# Design review: a nanobody against a DUF4160 domain-containing protein

The target is a DUF4160 domain-containing protein from Thermodesulfobacteriota. The binder covers a surface built from one face of a helix, a neighboring strand and the loop beside it. The helix offers greasy side chains interspersed with positively charged ones, so both packing and charge matter here. The binder is a nanobody, a single antibody domain that reaches the target mainly through three loops: CDR1, CDR2 and CDR3.

All structures and outcomes here are computed, not measured; no binder described was made or tested.

Target sequence: MTTKKRFQRIYKLELREEDHNPMHVHLSGNDVDVVISLESLKITQGEAPKSLIKKVILWLFEHREELIREWKKWNK

Starting binder sequence: QVQLVESGGGLVQAGGSLRLSCAASGFTVSDAHVYWYRQAPGKEREWVAAILAYEGLTEYADSVKGRFTISRDNAKNTVYLQMNSLKPEDTAVYYCYVFDTKSYWGQGTQVTVSA

Folding the sequences together gives this model.
């Protein structure tokens, strides 16, 4: 498990190495627990405030190639 | 098969307006994050605007905020970029883009803004 980015000090965006399919990241903190697909950058589980989600998805898009490369390194 | 076809580019005087269209096929535009990029001669391709899947939340690069508006028409499966108050610095090839499993780029449409 690797924290890739923090938002507003309390929300963590993380890769979790034991996950297999599909490629995804976790956004957690406070009452937020959201799963976002790295294949589509869409939320697959959970809910978060709209302003937070906009920032997270934009950040994921900017870093998607690096994150996918790291996912494949851990999950072959 | 995912396809994106841009149109609406052209030559316009500074201060003018253009509306670009991105006609999509092979997927539903409201189910995807759709982006506009642009590339000026000799420069790197840069992000301009995004409209997010589902609720259609929008975001813009600082250089275009207040002048450009991204929107979509789900019945036509088309994303638009309304460009107002155009400047010579906006001259570029404009690309529609989607990332879903892999990158899909349109062929681009030229926008030229003359002084």
């Amino acid at each position: 498990m690797t924290t890739k980015k923090r938002f507003q000090r309390i929300y963590k965006l993380e890769l979790r190495e034991e996950d297999h399919n599909p490629m995804h990241v976790h956004l957690s903190g406070n009452d937020v627990d959201v799963v976002i697909s790295l294949e589509s950058l869409k939320i697959t589980q959970g809910e978060a405030p709209k302003s937070l989600i906009k920032k997270v998805i934009l950040w994921l898009f900017e870093h998607r190639e690096e994150l996918i490369r790291e996912w494949k390194k851990w999950n072959k | 098969q995912v396809q994106l076809v841009e149109s609406g580019g052209g030559l316009v005087q500074a201060g003018g307006s253009l509306r670009l269209s991105c006609a999509a096929s092979g997927f539903t535009v409201s189910d995807a994050h759709v982006y506009w990029y642009r590339q000026a001669p000799g420069k790197e391709r840069e992000w301009v605007a995004a409209i997010l899947a589902y609720e259609g939340l929008t975001e813009y690069a600082d250089s275009v905020k207040g002048r450009f508006t991204i929107s979509r028409d789900n019945a036509k499966n088309t994303v638009y970029l309304q460009m107002n108050s155009l400047k010579p610095e906006d001259t570029a090839v404009y690309y529609c883009y989607v990332f879903d499993t892999k990158s899909y780029w349109g062929q681009g449409t030229q926008v030229t803004v003359s002084a």

Numbering runs sequentially along each chain, not by an antibody scheme. On the target, the helix contributes Lys50, Ile53, Lys54, Lys55, Ile57, Leu58, Phe61 and Arg64, the strand Leu41, Lys42 and Ile43, and the loop Glu39 and Ser40. In the starting model, CDR1 sits over Leu41, Lys42 and Phe61, CDR2 over the helix's lysines and Ile57, and CDR3 near Glu39, Leu41 and Arg64. Each trial is compared with the incumbent, the best design so far.

1. Trial 1 makes the change Y54K in CDR2. It is expected to be a weaker binder, so the incumbent stays. In the incumbent, the binder's Tyr54 packs against the target's Lys42; the model finds no reliable placement for the variant's Lys54. A likely reason is charge: a second lysine beside Lys42 brings two positive groups together.

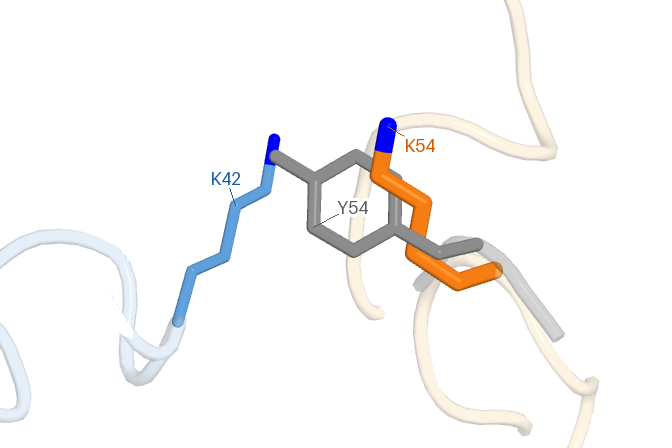
Close-up of Y54K beside the target's Lys42, with the old side chain in gray, the new one in orange and the target in blue. Only one of the repeated predictions is pictured each time, with dashes for its possible hydrogen bonds; a bond that most other predictions lack is treated as absent in the text.

2. Trial 2 combines Y54S in CDR2 with S103G in CDR3. The pair is expected to be a stronger binder and becomes the incumbent, carrying both changes forward. Ser54 no longer has a lasting contact with the target, whereas Tyr54 packed on Lys42. Ser103 made only marginal contact with Arg64, and Gly103 makes none that lasts. Elsewhere, the binder's Phe99 gains packing on Ser40, while Glu55 loses its packing on Lys50 and Tyr97 its hydrogen bond to Arg64. The contact changes do not clearly explain the gain, and the two changes cannot be separated.

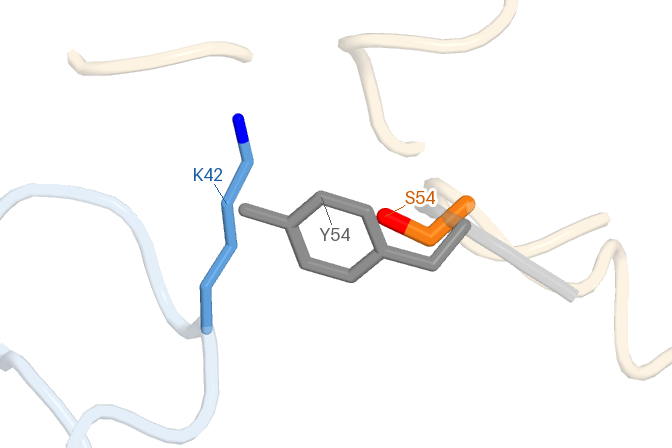
Close-up of Y54S beside the target's Lys42.

3. Trial 3 makes the change Y35K in CDR1. The result is expected to be a stronger binder, and Lys35 is carried forward. Tyr35 packs on the target's Leu58 and Phe61; Lys35 keeps only the Phe61 contact, perhaps through the greasy part of its long chain. The binder's His33 now packs on Phe61 and its side chain hydrogen-bonds to the backbone of Ser40, while Tyr97 leaves Phe61. The rearrangement around His33 may help, though the contacts do not prove it.

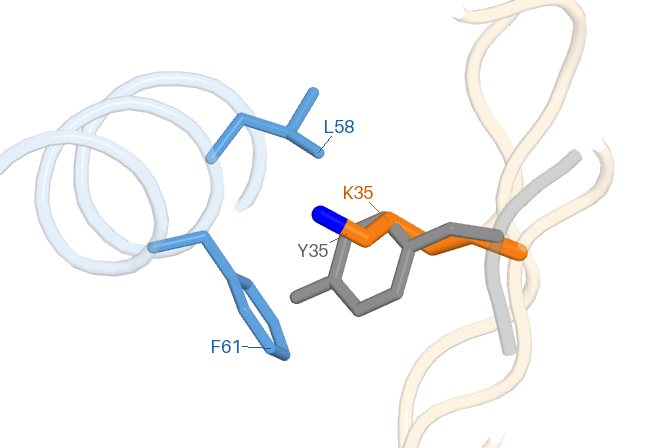
Close-up of Y35K with the target's Leu58 and Phe61.

4. Trial 4 makes the change D31G in CDR1. It is expected to bind about as well as the incumbent, which stays in place. Asp31 meets the target's Lys42 through a backbone hydrogen bond, and Gly31 makes the same one. Since that bond does not depend on the side chain, losing the side chain plausibly costs little.

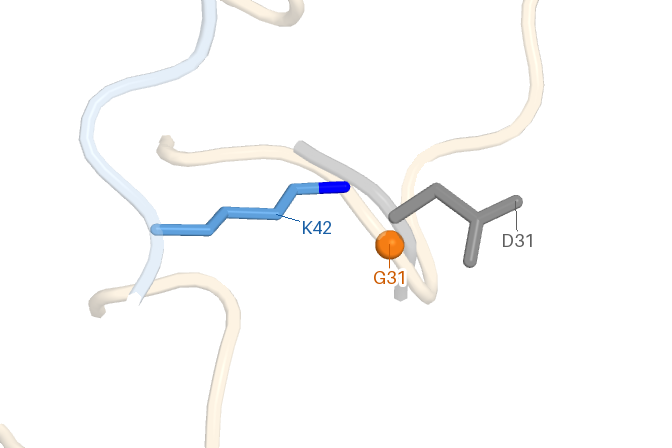
Close-up of D31G beside the target's Lys42.

5. Trial 5 combines D31E and H33F, both in CDR1. This variant is expected to be a far weaker binder, and the incumbent stays. His33 packs on the target's Leu41 and Phe61, and its side chain hydrogen-bonds to the backbone of Ser40 and Leu41; Asp31 holds Lys42 by its backbone. Neither new residue can be placed with confidence. Phenylalanine keeps an aromatic ring but cannot form hydrogen bonds through its side chain, which may be part of the loss; the share due to Glu31 is unknown.

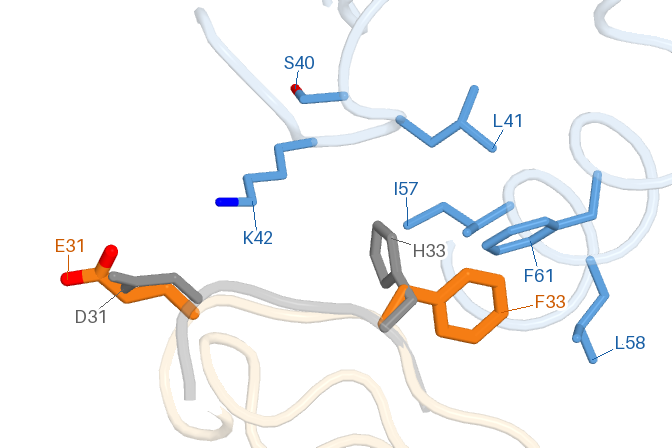
H33F and D31E laid onto the earlier design's pose, with the target's Ser40, Leu41, Lys42, Ile57, Leu58 and Phe61.

6. Trial 6 makes the change L52V in CDR2. A far weaker binder is expected, and Leu52 remains. It packs on the target's Lys54 and Ile57, and the model gives no dependable position for Val52. Valine is just as greasy but smaller, so it probably fills this contact less well.

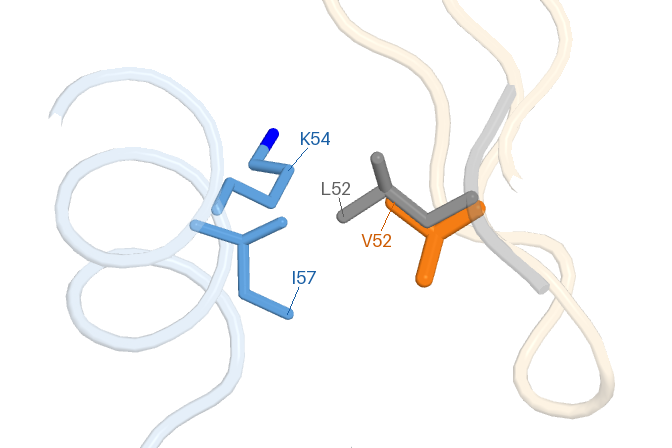
L52V laid onto the earlier design's pose, with the target's Lys54 and Ile57.

7. Trial 7 combines D31Q in CDR1 with D100Y in CDR3. Together they are expected to make a far weaker binder, so neither is kept. In the incumbent, Asp100 forms a salt bridge with the target's Lys42, the residue that Asp31 also holds by its backbone. The placements of Gln31 and Tyr100 are both uncertain. Tyrosine lacks the negative charge that the salt bridge needs, a plausible cause, but the trial does not isolate it from Gln31.

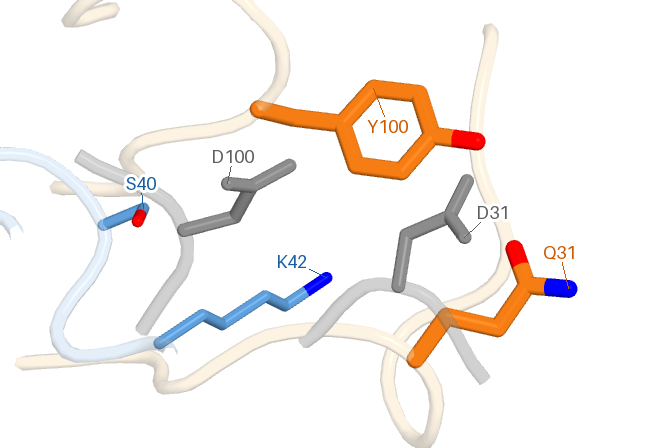
Close-up of D31Q and D100Y with the target's Ser40 and Lys42.

8. Trial 8 combines A53T in CDR2 with T101I in CDR3. The incumbent holds, because this pair is expected to be a far weaker binder. Ala53 packs on the target's Lys42, and Thr101 on Glu39 and Ser40; neither replacement settles into a trustworthy position. Isoleucine puts a purely greasy side chain beside two polar residues, which may be unfavorable, but either change could be responsible.

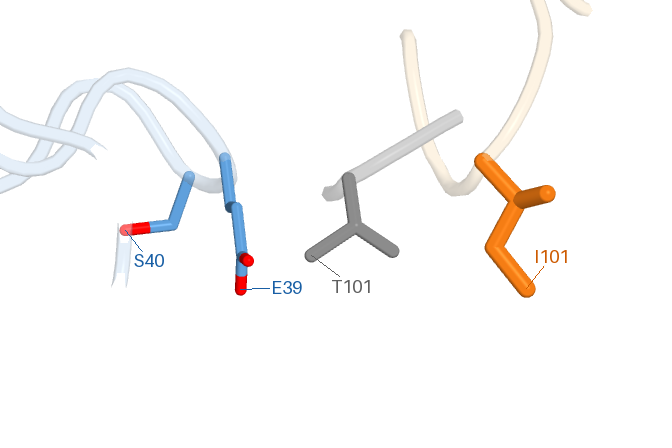
T101I laid onto the earlier design's pose, with the target's Glu39 and Ser40.

9. Trial 9 combines F99L and T101G, both in CDR3. The variant is expected to be a far weaker binder and is set aside. Leu99 still packs on the same target residues as Phe99: Ser40, Leu41, Phe61 and Arg64. Gly101, however, only grazes the loop that Thr101 packed on. Lys35 gains a salt bridge with Glu62 and Glu55 gains packing on Lys50, while Trp47 loses Leu58 and Ala53 loses Lys42. Losing the aromatic ring at 99 or the side chain at 101 could each contribute; the trial cannot say which matters more.

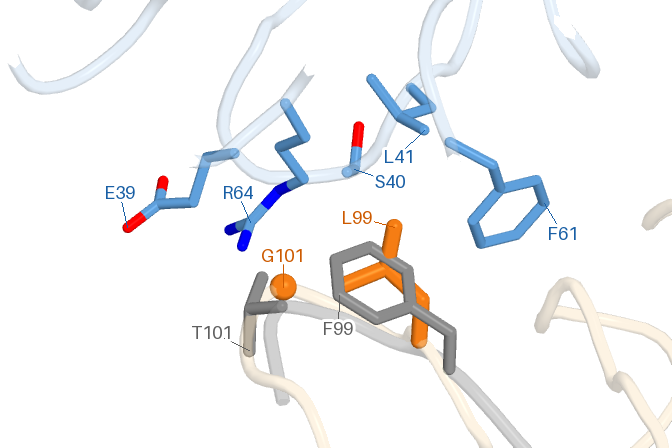
Close-up of F99L and T101G with the target's Glu39, Ser40, Leu41, Phe61 and Arg64.

10. Trial 10 makes the change F99H in CDR3. Much weaker binding is expected, and Phe99 stays. Phe99 packs across Ser40, Leu41, Phe61 and Arg64 of the target, whereas His99 has no well-defined placement. Histidine is also aromatic but more polar, so it is probably a poorer partner for Leu41 and Phe61.

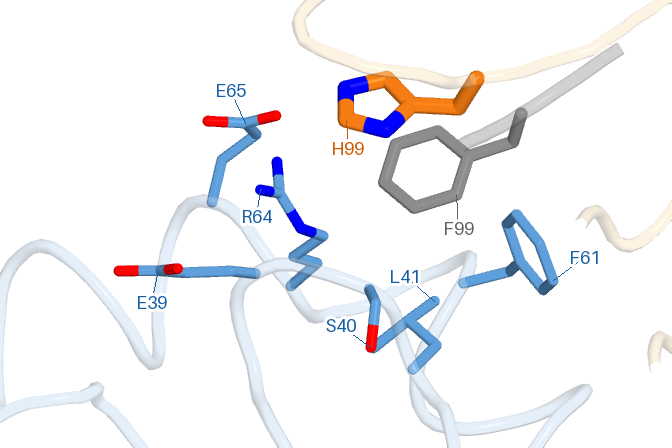
F99H laid onto the earlier design's pose, with the target's Ser40, Leu41, Phe61 and Arg64 among the residues drawn.

11. Trial 11 makes the change H33E in CDR1. This too is expected to be a far weaker binder, leaving the incumbent unchanged. His33 combines packing on the target's Leu41 and Phe61 with side-chain hydrogen bonds to the backbone of Ser40 and Leu41. The model cannot place Glu33 reliably. A charged side chain without a ring is likely a poor match for those greasy neighbors.

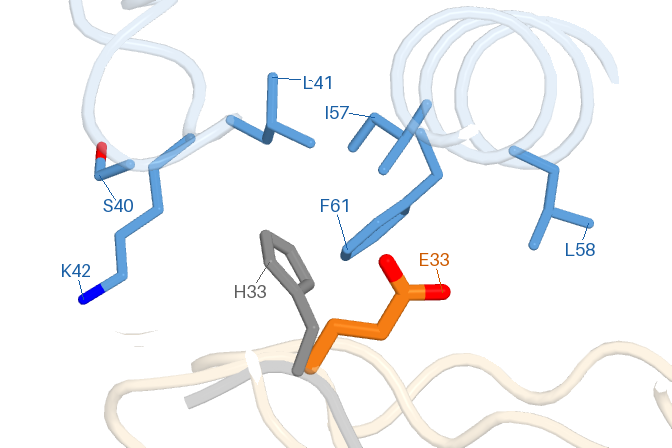
H33E laid onto the earlier design's pose, with the target's Ser40, Leu41, Lys42, Ile57, Leu58 and Phe61.

12. Trial 12 combines L52A and L57S, both in CDR2. The double change is expected to be a far weaker binder, and both leucines remain. Leu52 packs on the target's Lys54 and Ile57, and Leu57 on Lys50 and Lys54; the new side chains have no clear positions. Both replacements are smaller, and serine is also polar, so a loss of greasy packing is the likely reason, with the shares unresolved.

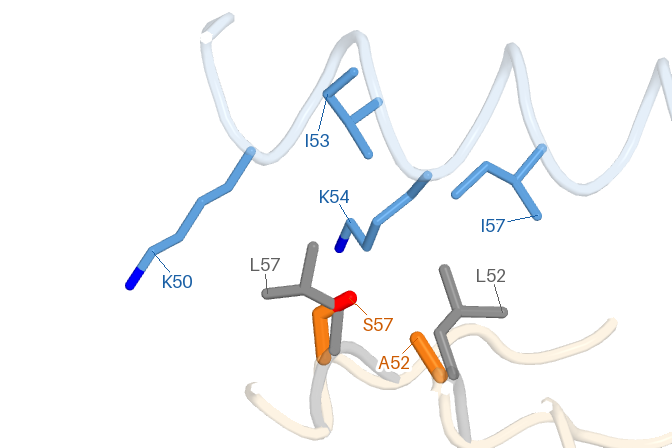
L57S and L52A laid onto the earlier design's pose, with the target's Lys50, Ile53, Lys54 and Ile57.

13. Trial 13 makes the change K35F in CDR1. It is expected to match the incumbent closely, and Lys35 is retained. Phe35 packs on the target's Phe61 just as Lys35 does. Around it, Tyr97 gains packing on Phe61 while His33 loses its own. Keeping the main contact may explain the similar result.

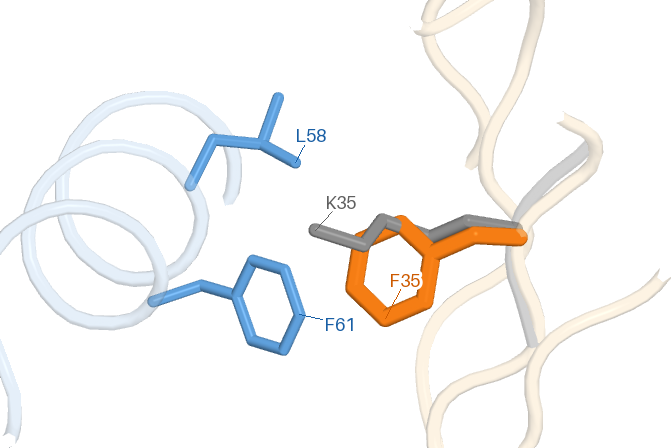
Close-up of K35F with the target's Leu58 and Phe61.

14. Trial 14 makes the change L57D in CDR2. The variant is expected to be a far weaker binder, so Leu57 stays. Leu57 packs on the target's Lys50 and Lys54, and Asp57 has no confident placement. A negative charge near two lysines might look attractive, but here the loss of a larger, greasy side chain probably outweighs it.

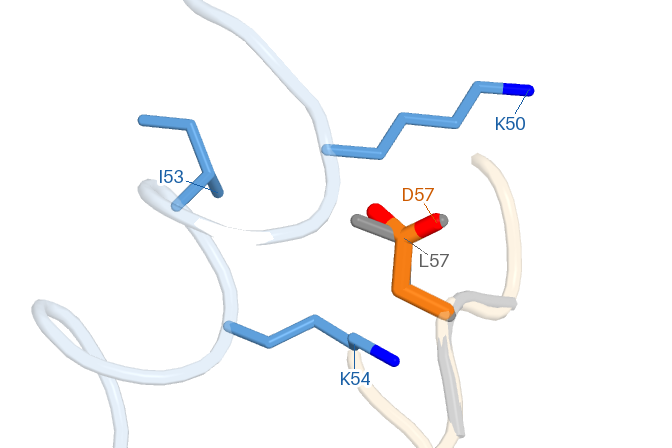
L57D laid onto the earlier design's pose, with the target's Lys50, Ile53 and Lys54.

15. Trial 15 makes the change F99Q in CDR3. Again a far weaker binder is expected, and the incumbent keeps Phe99. Its packing on Ser40, Leu41, Phe61 and Arg64 of the target gives way to a Gln99 whose position is unclear. Glutamine is polar and has no ring, so it likely cannot replace that packing.

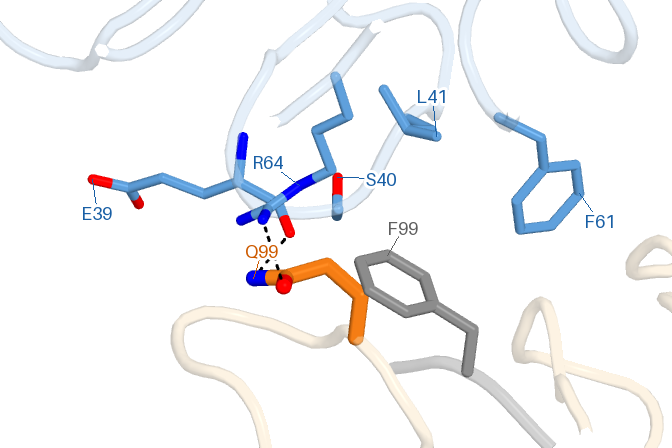
Close-up of F99Q with the target's Glu39, Ser40, Leu41, Phe61 and Arg64.

16. Trial 16 combines D31T in CDR1 with A53Y in CDR2. The pair is expected to be a stronger binder and becomes the incumbent, with both changes carried forward. Thr31 keeps the backbone hydrogen bond to the target's Lys42. Ala53 packs only on Lys42, while Tyr53 packs on Lys42 and Ile57 and its side chain hydrogen-bonds to the backbone of Ile43. Leu57 also exchanges Lys54 for Ile53. The larger, aromatic Tyr53 is a plausible source of the gain, but the changes are not tested apart.

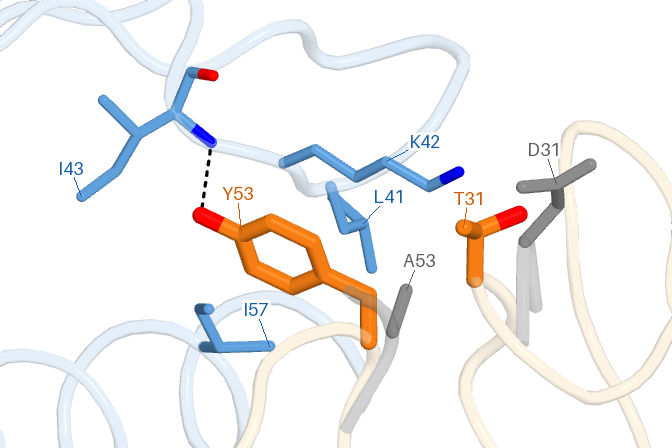
Close-up of A53Y and D31T with the target's Leu41, Lys42, Ile43 and Ile57.

17. Trial 17 makes the change K35M in CDR1. No real difference from the incumbent is expected, and Lys35 stays. Met35 packs on the target's Phe61, as Lys35 does. Both are long side chains able to lie against that ring, which fits the similar outcome.

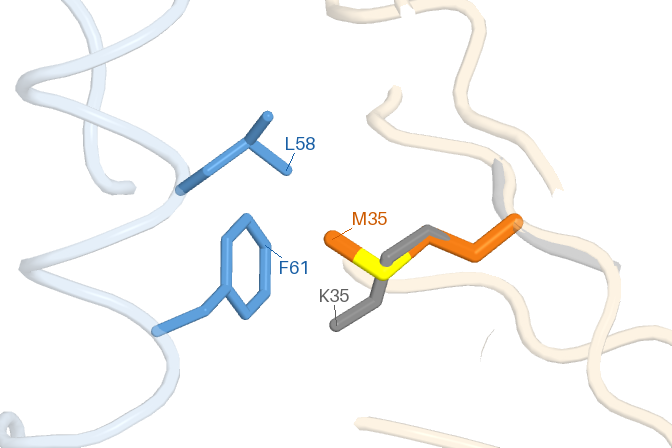
Close-up of K35M with the target's Leu58 and Phe61.

The best design overall is therefore the one from trial 16, carrying Y54S, S103G, Y35K, D31T and A53Y. It is expected to be a far stronger binder than the starting design, though its modelled interface is only moderately confident.

Final binder sequence: QVQLVESGGGLVQAGGSLRLSCAASGFTVSTAHVKWYRQAPGKEREWVAAILYSEGLTEYADSVKGRFTISRDNAKNTVYLQMNSLKPEDTAVYYCYVFDTKGYWGQGTQVTVSA

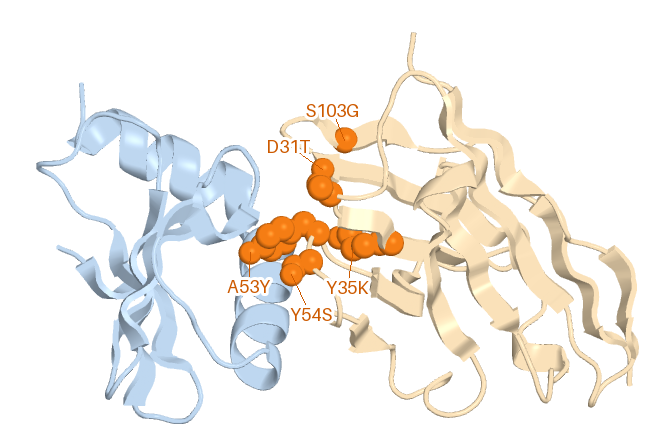
The whole final complex, with the target in pale blue, the binder in pale orange and the side chains that differ from the start as orange spheres.

## What this target wants from a binder

The predictions favor a greasy core flanked by polar and charged contacts. Position 99 is the clearest case: keep phenylalanine against Leu41 and Phe61, since histidine and glutamine alone are both predicted to be far weaker, as is leucine alongside T101G. Keep leucine at 52, where even valine falls far short. Keep it at 57 too, where aspartate fails despite the nearby lysines.

At position 33, histidine both packs and hydrogen-bonds. Glutamate is predicted to be much worse, and so is phenylalanine, though only in company with D31E. Position 35 is more forgiving: lysine, phenylalanine and methionine come out about equal against Phe61, with lysine predicted to beat the original tyrosine.

Near Lys42, avoid adding positive charge at 54; serine is favored there, though tested only with S103G. Aspartate at 100 offers a salt bridge to Lys42 and is worth keeping, although its one replacement came with D31Q. At 31 the backbone makes the contact, and glycine is tolerated; glutamate and glutamine appear only in failing pairs. Tyrosine at 53 looks valuable for its wider packing and its hydrogen bond, but its gain is shared with D31T. Threonine at 101 is the cautious choice, as both replacements appear only in weaker pairs.